Student: The target is an antibiotic biosynthesis monooxygenase from an unclassified Herbaspirillum: MQKILISYSTRPERADENADLIRDVFDELRKTAPEGLRYMALRAANGQFFHFLQAPEGVEPFAQSEAFASFQWDIRTRLLAPAQRLDVTVVGSYGMTDDDS

The starting binder is an antibody Fv: VH: EVQLQESGPSLVKPSQTLSLTCSVTGDSVTNHFWSWIRKFPGNKLEYMGYISFFGVANYHPSLKSRISITRDTSKNQYYLQLNSVTTEDTATYYCASEGDGVWGAGTTVTVSS VL: DIVLTQSPATLSVTPGDSVSLSCRASQSVGNNLHWYQQKSHESPRLLIKYASTLESGIPSRFSGSGSGTDFTLSINSVETEDFGMYFCQQDFGFPETFGGGTKLEIK

Here is the predicted structure of the unmutated complex.
Amino acid sequence: MQKILISYSTRPERADENADLIRDVFDELRKTAPEGLRYMALRAANGQFFHFLQAPEGVEPFAQSEAFASFQWDIRTRLLAPAQRLDVTVVGSYGMTDDDS
Amino acid sequence: EVQLQESGPSLVKPSQTLSLTCSVTGDSVTNHFWSWIRKFPGNKLEYMGYISFFGVANYHPSLKSRISITRDTSKNQYYLQLNSVTTEDTATYYCASEGDGVWGAGTTVTVSS
Amino acid sequence: DIVLTQSPATLSVTPGDSVSLSCRASQSVGNNLHWYQQKSHESPRLLIKYASTLESGIPSRFSGSGSGTDFTLSINSVETEDFGMYFCQQDFGFPETFGGGTKLEIK
């Protein structure tokens, strides 16, 4: 299982739009229910976004996702600087739950 | 240091499919947005599309019907497939990493009968 | 598509001259404008990113300025190694686009 953390900051006026596009991705995921994907997206008050993903090695979980392609289409126009990607190891977890707002 | 190298045929016949490989060294193909860019005779550059570190591709609208960009994370490579080529697709093709501004050396493809 | 218009098309100078190259966008691109150099038979080399940030390893005689629609690449005291093509590129909107280039050549 690969574990990935993505972080970036949006332009302030584009943060709500970014969050809405991400919600569309999660709406699609609830319908397609891809096997082995665990995914959480977070928005901080300062306009920073975090994506934590866990997926099987060598799997492209969004390759067929129309919602993800739409989210990604103009993402660079919404960002203050390039997104950062890190492979991560879980040091600990406790009581994690989905947030369907 | 990231290095990119294009490989593939130098000559393709009209109506065939152009297939190119970009081999990436010095970093993982999952760590960047990776693009294909071509330079036509006369020095005009066209951005063809990219594949993100999520593995999702976006394409220039004029090419969307005949282009595919994919990757193989186990080989650390990504690919361009351009269907139904014409002589107007004759160009030097580059792979490039977004953000770092690093390009391959380019490979010249001639489309000719 | 966002059109980038570079001027002049050709700039003939003597080593030691200082020059400015223009890139104008058909709509605002914020600071998402980058400058490349391409010499004959070489791949493009990134010089300036985000309008004004000098890429690591690029000589300090290169600088960039501007935002929105009007951008300038400046070379203070041109050296013989600087002759070649210069392109601007925007990545504010998809598809990314390039300017037509300015050829910097020896007078």

Where do they meet?

Tutor: Antibody residues carry HC or LC, for heavy or light chain, and are numbered sequentially along each; unlabelled residues are the target's. The site includes nonpolar Ile6, Phe68, Phe71 and Trp73, polar Gln72, and charged Glu60, Arg76 and Arg85. All structures and binding effects here are computed, not measured. Each trial is compared with the parent, the best design so far.

Student: What happens to binding with leucine in place of HC Val56?

Tutor: Predicted binding decreases. Leucine keeps the backbone hydrogen bond to Gln72 but trades Phe62 for Ala63. HC Phe54 also loses Phe62, and HC Asn58 its bond to Gln72, so the longer side chain may unsettle the loop.

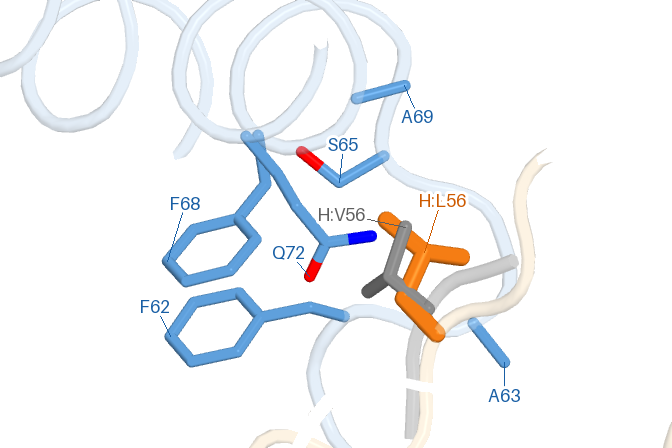
Leucine in place of HC Val56 near Phe62, Phe68 and Gln72, with the old side chain gray, the new orange and target residues blue. In every panel, a dashed line is a polar contact in that particular model; the discussion ignores those that don't recur across predictions.

Student: With tryptophan in place of HC Phe54, does binding go down?

Tutor: No, it is predicted to rise. The larger ring keeps Ile6, Phe62 and Phe68, gives up Leu53, and reaches His51, Phe71 and Ile75. It probably fills this largely nonpolar pocket better. This becomes the parent.

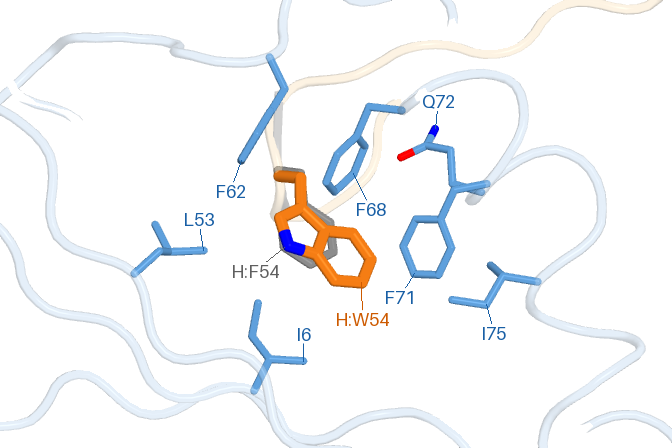
Tryptophan in place of HC Phe54, among Ile6, Phe68, Phe71 and Ile75.

Student: Does aspartate in place of HC Asn58 strengthen the hold?

Tutor: No, modelled binding stays roughly where it was. Aspartate still bonds to Gln72 and rests against Trp73. Lacking asparagine's hydrogen donor, it loses the bond to Ala69's backbone, apparently at little cost. The parent stays.

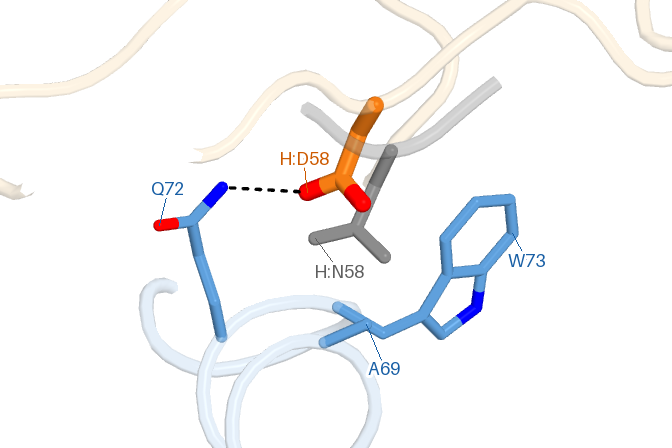
Aspartate in place of HC Asn58, beside Ala69, Gln72 and Trp73.

Student: Which binds more tightly, the parent or a variant with histidine in place of HC Ser52 and glutamate in place of HC Trp54?

Tutor: The parent, by a wide predicted margin. The variant cannot be placed reliably, so its contacts are unknown. Glutamate would bring charge into a nonpolar pocket, and histidine might crowd Gln72, serine's bonding partner. Either could be responsible.

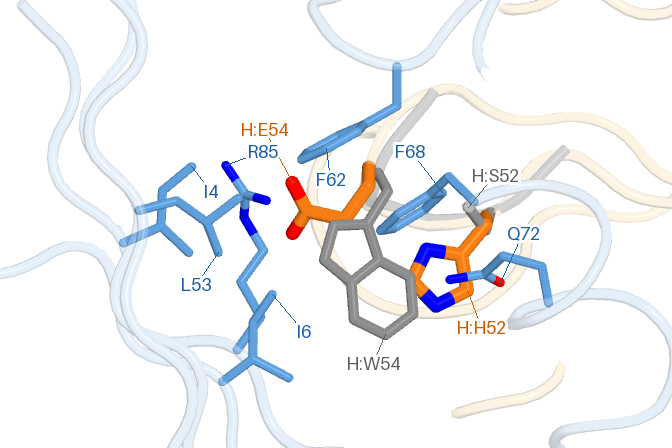
Glutamate in place of HC Trp54 and histidine in place of HC Ser52, with Ile6, Phe68 and Gln72.

Student: What happens with serine in place of HC Gly55 and arginine in place of LC Glu96?

Tutor: Computed binding falls sharply. Serine adds a hydrogen bond to Glu60, but arginine replaces a salt bridge to Arg76 with a nearby like charge. Repulsion is the likelier cause, though neither substitution is tested alone.

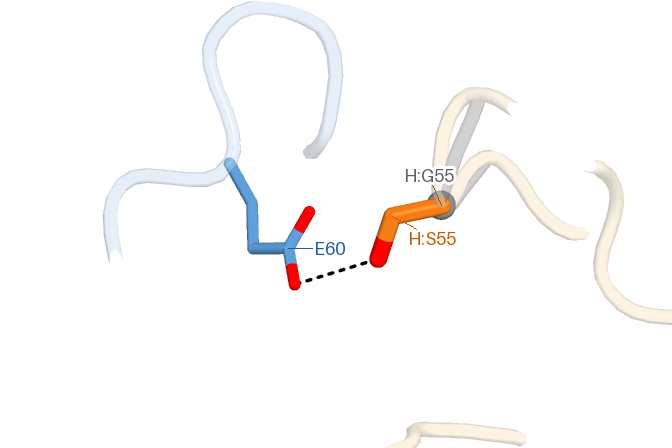
Serine in place of HC Gly55, next to Glu60.

Student: Does binding drop with aspartate in place of HC Asn58 plus phenylalanine in place of LC Gly93?

Tutor: No, the prediction improves. Phenylalanine lies against Thr77, which glycine only grazed, and LC Phe94 gains a backbone hydrogen bond to Asp74. Since the aspartate alone changed little, the new ring probably supplies the gain. Both carry forward.

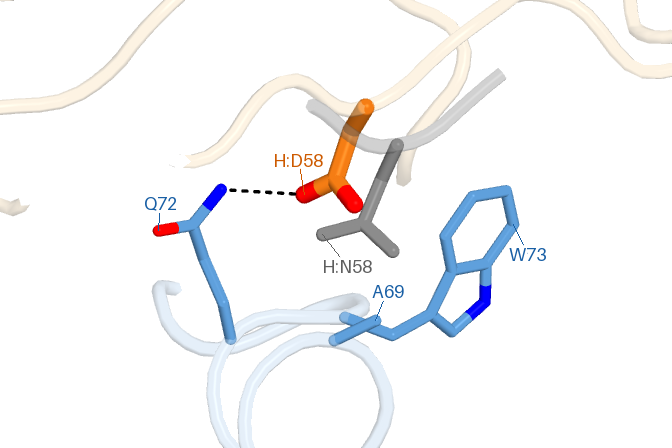
Aspartate in place of HC Asn58, with Ala69, Gln72 and Trp73.

Student: Does glutamate in place of LC Asp91 tighten binding?

Tutor: No, expected binding is about level. Both acids only brush Arg76 here, so the extra length seems to add little. The parent stays.

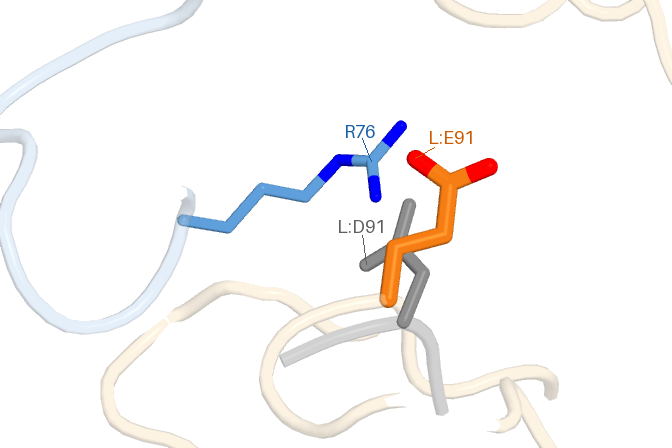
Glutamate in place of LC Asp91, near Arg76.

Student: How does aspartate in place of HC Phe33, with tryptophan in place of LC Glu96, compare with the parent?

Tutor: The variant is predicted to bind more tightly. The salt bridge to Arg76 switches chains: HC Asp33 supplies it where phenylalanine made scant contact, while LC Trp96 lies against the arginine. An acid and an aromatic ring both suit a positive side chain, though their shares cannot be separated. Both are kept.

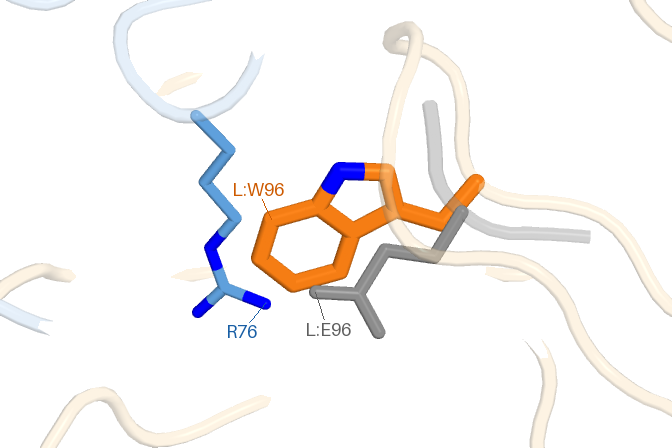
Tryptophan in place of LC Glu96, beside Arg76.

Student: What does glutamate in place of HC Asn31 do?

Tutor: Predicted binding stays put. A hydrogen bond to Arg85 becomes a salt bridge, but the acid also approaches Asp87, so attraction and repulsion may cancel. It is not kept.

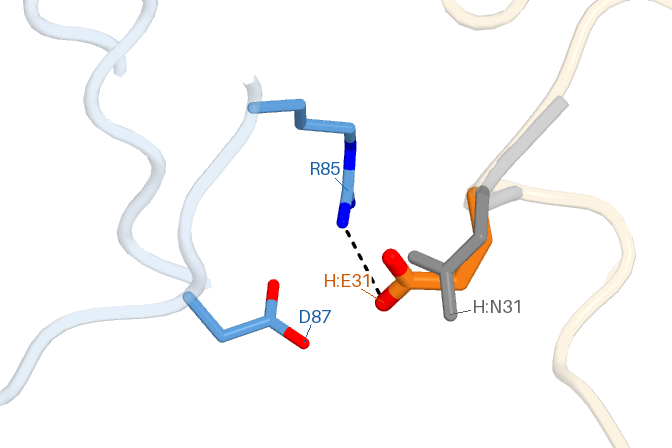
Glutamate in place of HC Asn31, near Arg85 and Asp87.

Student: Does leucine in place of LC Phe94 lower binding?

Tutor: Yes, modelled binding goes down. Leucine still meets Trp73, but the backbone bond to Asp74 disappears. The flat ring may hold the loop in a better position.

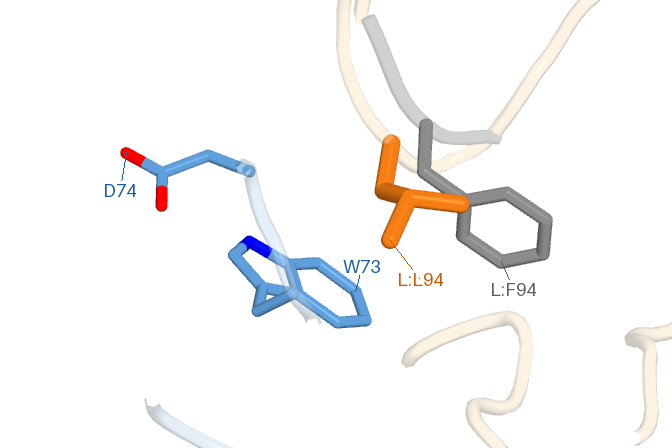
Leucine in place of LC Phe94, with Trp73 and Asp74.

Student: Does arginine in place of LC Asp91 strengthen the hold?

Tutor: No, computed binding gets much weaker. In this parent the aspartate forms a salt bridge with Arg76, and arginine sets a like charge there instead. LC Phe92 loses Arg76 and LC Phe94 loses Asp74, suggesting that repulsion disturbs the loop.

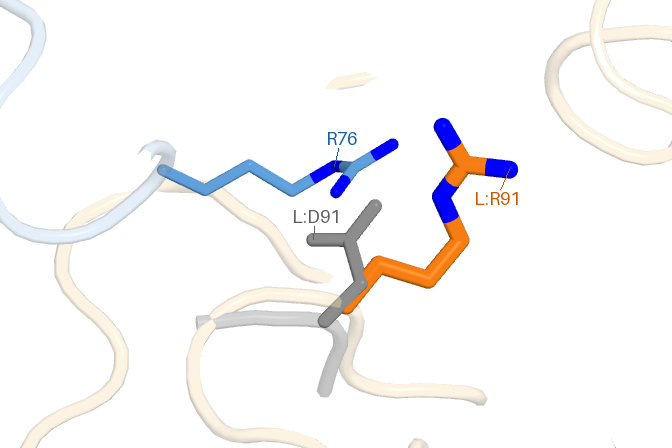
Arginine in place of LC Asp91, near Arg76.

Student: Which holds better, the parent or arginine in place of HC Ser52?

Tutor: The predictions strongly favor the parent. Arginine leans on Gln72 without serine's hydrogen bond, and the same LC contacts with Arg76 and Asp74 vanish. There is probably room only for a small side chain.

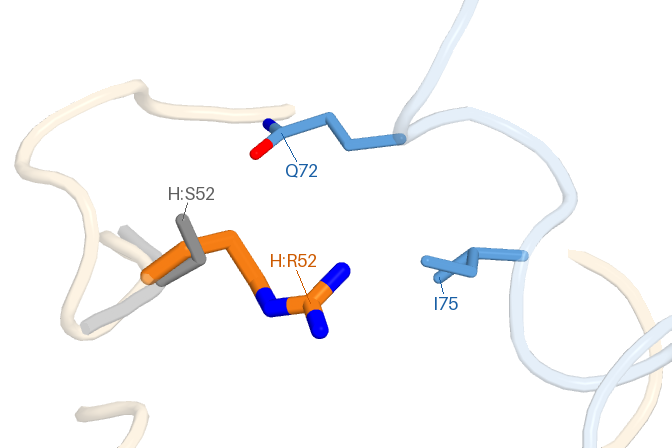
Arginine in place of HC Ser52, with Gln72 and Ile75.

Student: What happens with leucine in place of HC Phe53?

Tutor: Predicted binding increases. Leucine touches the same Ile6, Ala83 and Arg85. Elsewhere, HC Thr30 settles against Arg85 and LC Tyr50 against Pro82, while HC Trp54 loses Leu53 and Phe62, and HC Asn31 its bond to Arg85. These mixed shifts don't clearly explain the gain. This becomes the parent.

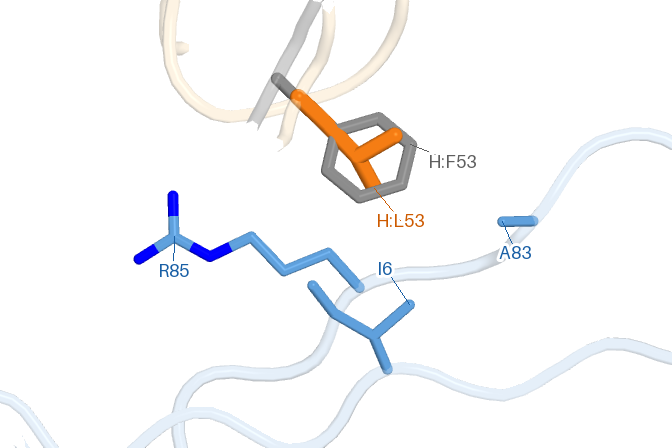
Leucine in place of HC Phe53, among Ile6, Ala83 and Arg85.

Student: With tyrosine in place of HC Asn31 and serine in place of LC Phe92, does binding fall?

Tutor: Yes, it is expected to fall. Tyrosine gains contact with Arg85 and a hydrogen bond to Asp87, but serine hardly reaches Arg76 and Thr77, which phenylalanine covered. LC Phe94's bond to Asp74 also goes. These losses may outweigh the gains.

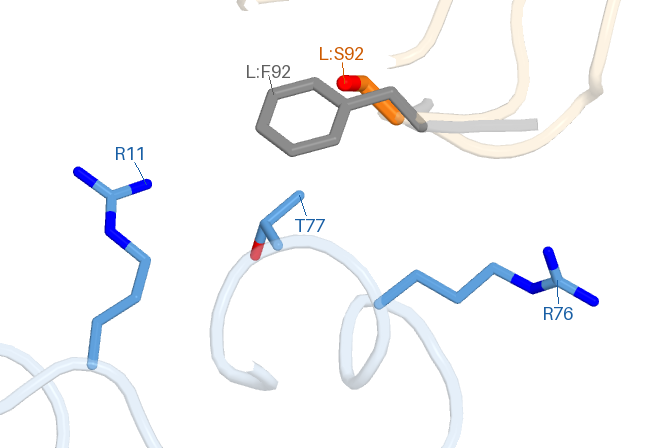
Serine in place of LC Phe92, with Arg11, Arg76 and Thr77.

Student: Does leucine in place of HC Trp54, with glutamate in place of LC Asp91, strengthen binding?

Tutor: No, predicted binding is far weaker. Glutamate keeps the Arg76 salt bridge and made little difference in an earlier parent, so suspicion falls on leucine. It reaches Leu53 and Phe68 but loses Ile6, His51 and Phe71, probably underfilling the pocket. HC Leu53 also loses Ile6 and Ala83.

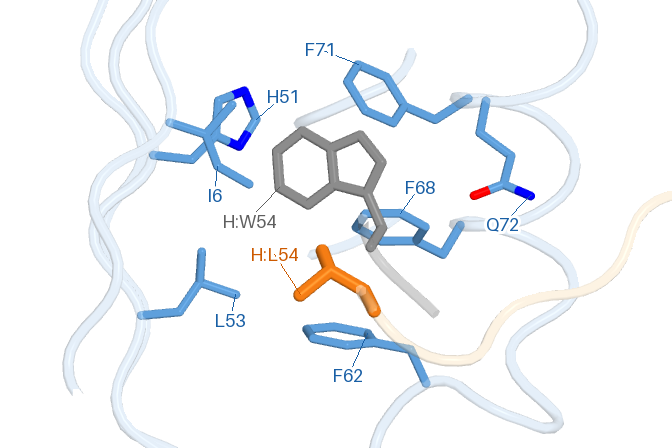
Leucine in place of HC Trp54, among Ile6, His51, Leu53, Phe68 and Phe71.

Student: Which design is best overall?

Tutor: The one carrying HC Asp33, Leu53, Trp54 and Asp58, with LC Phe93 and Trp96. It is predicted to bind far better than the start, with a confidently modelled interface.

Its sequence is: VH: EVQLQESGPSLVKPSQTLSLTCSVTGDSVTNHDWSWIRKFPGNKLEYMGYISLWGVADYHPSLKSRISITRDTSKNQYYLQLNSVTTEDTATYYCASEGDGVWGAGTTVTVSS VL: DIVLTQSPATLSVTPGDSVSLSCRASQSVGNNLHWYQQKSHESPRLLIKYASTLESGIPSRFSGSGSGTDFTLSINSVETEDFGMYFCQQDFFFPWTFGGGTKLEIK

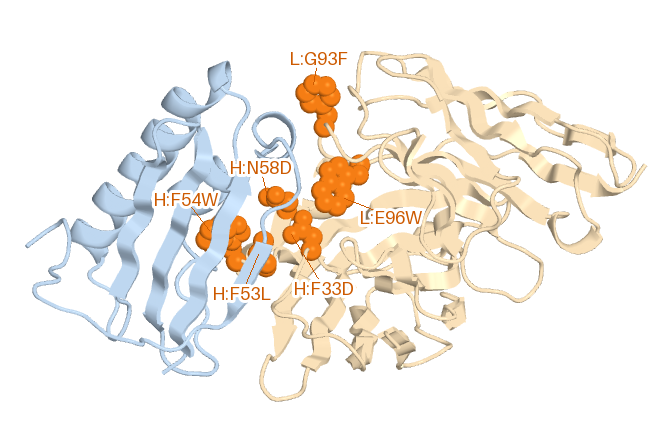
The final complex, target pale blue and binder pale orange, with side chains that differ from the start as orange spheres.

Student: So what does this target want from a binder?

Tutor: The predictions favor a large aromatic at HC 54, against Ile6, His51, Phe68 and Phe71, flanked by leucine at HC 53 and compact valine at HC 56. Gln72 suits small hydrogen-bonding partners at HC 52 and 58. Around Arg76, they favor acids at HC 33 and LC 91 with tryptophan at LC 96, while phenylalanines at LC 92, 93 and 94 cover Thr77 and Trp73. They argue against positive charge near Arg76, bulk at HC 52, and shrinking the rings at HC 54, LC 92 or LC 94.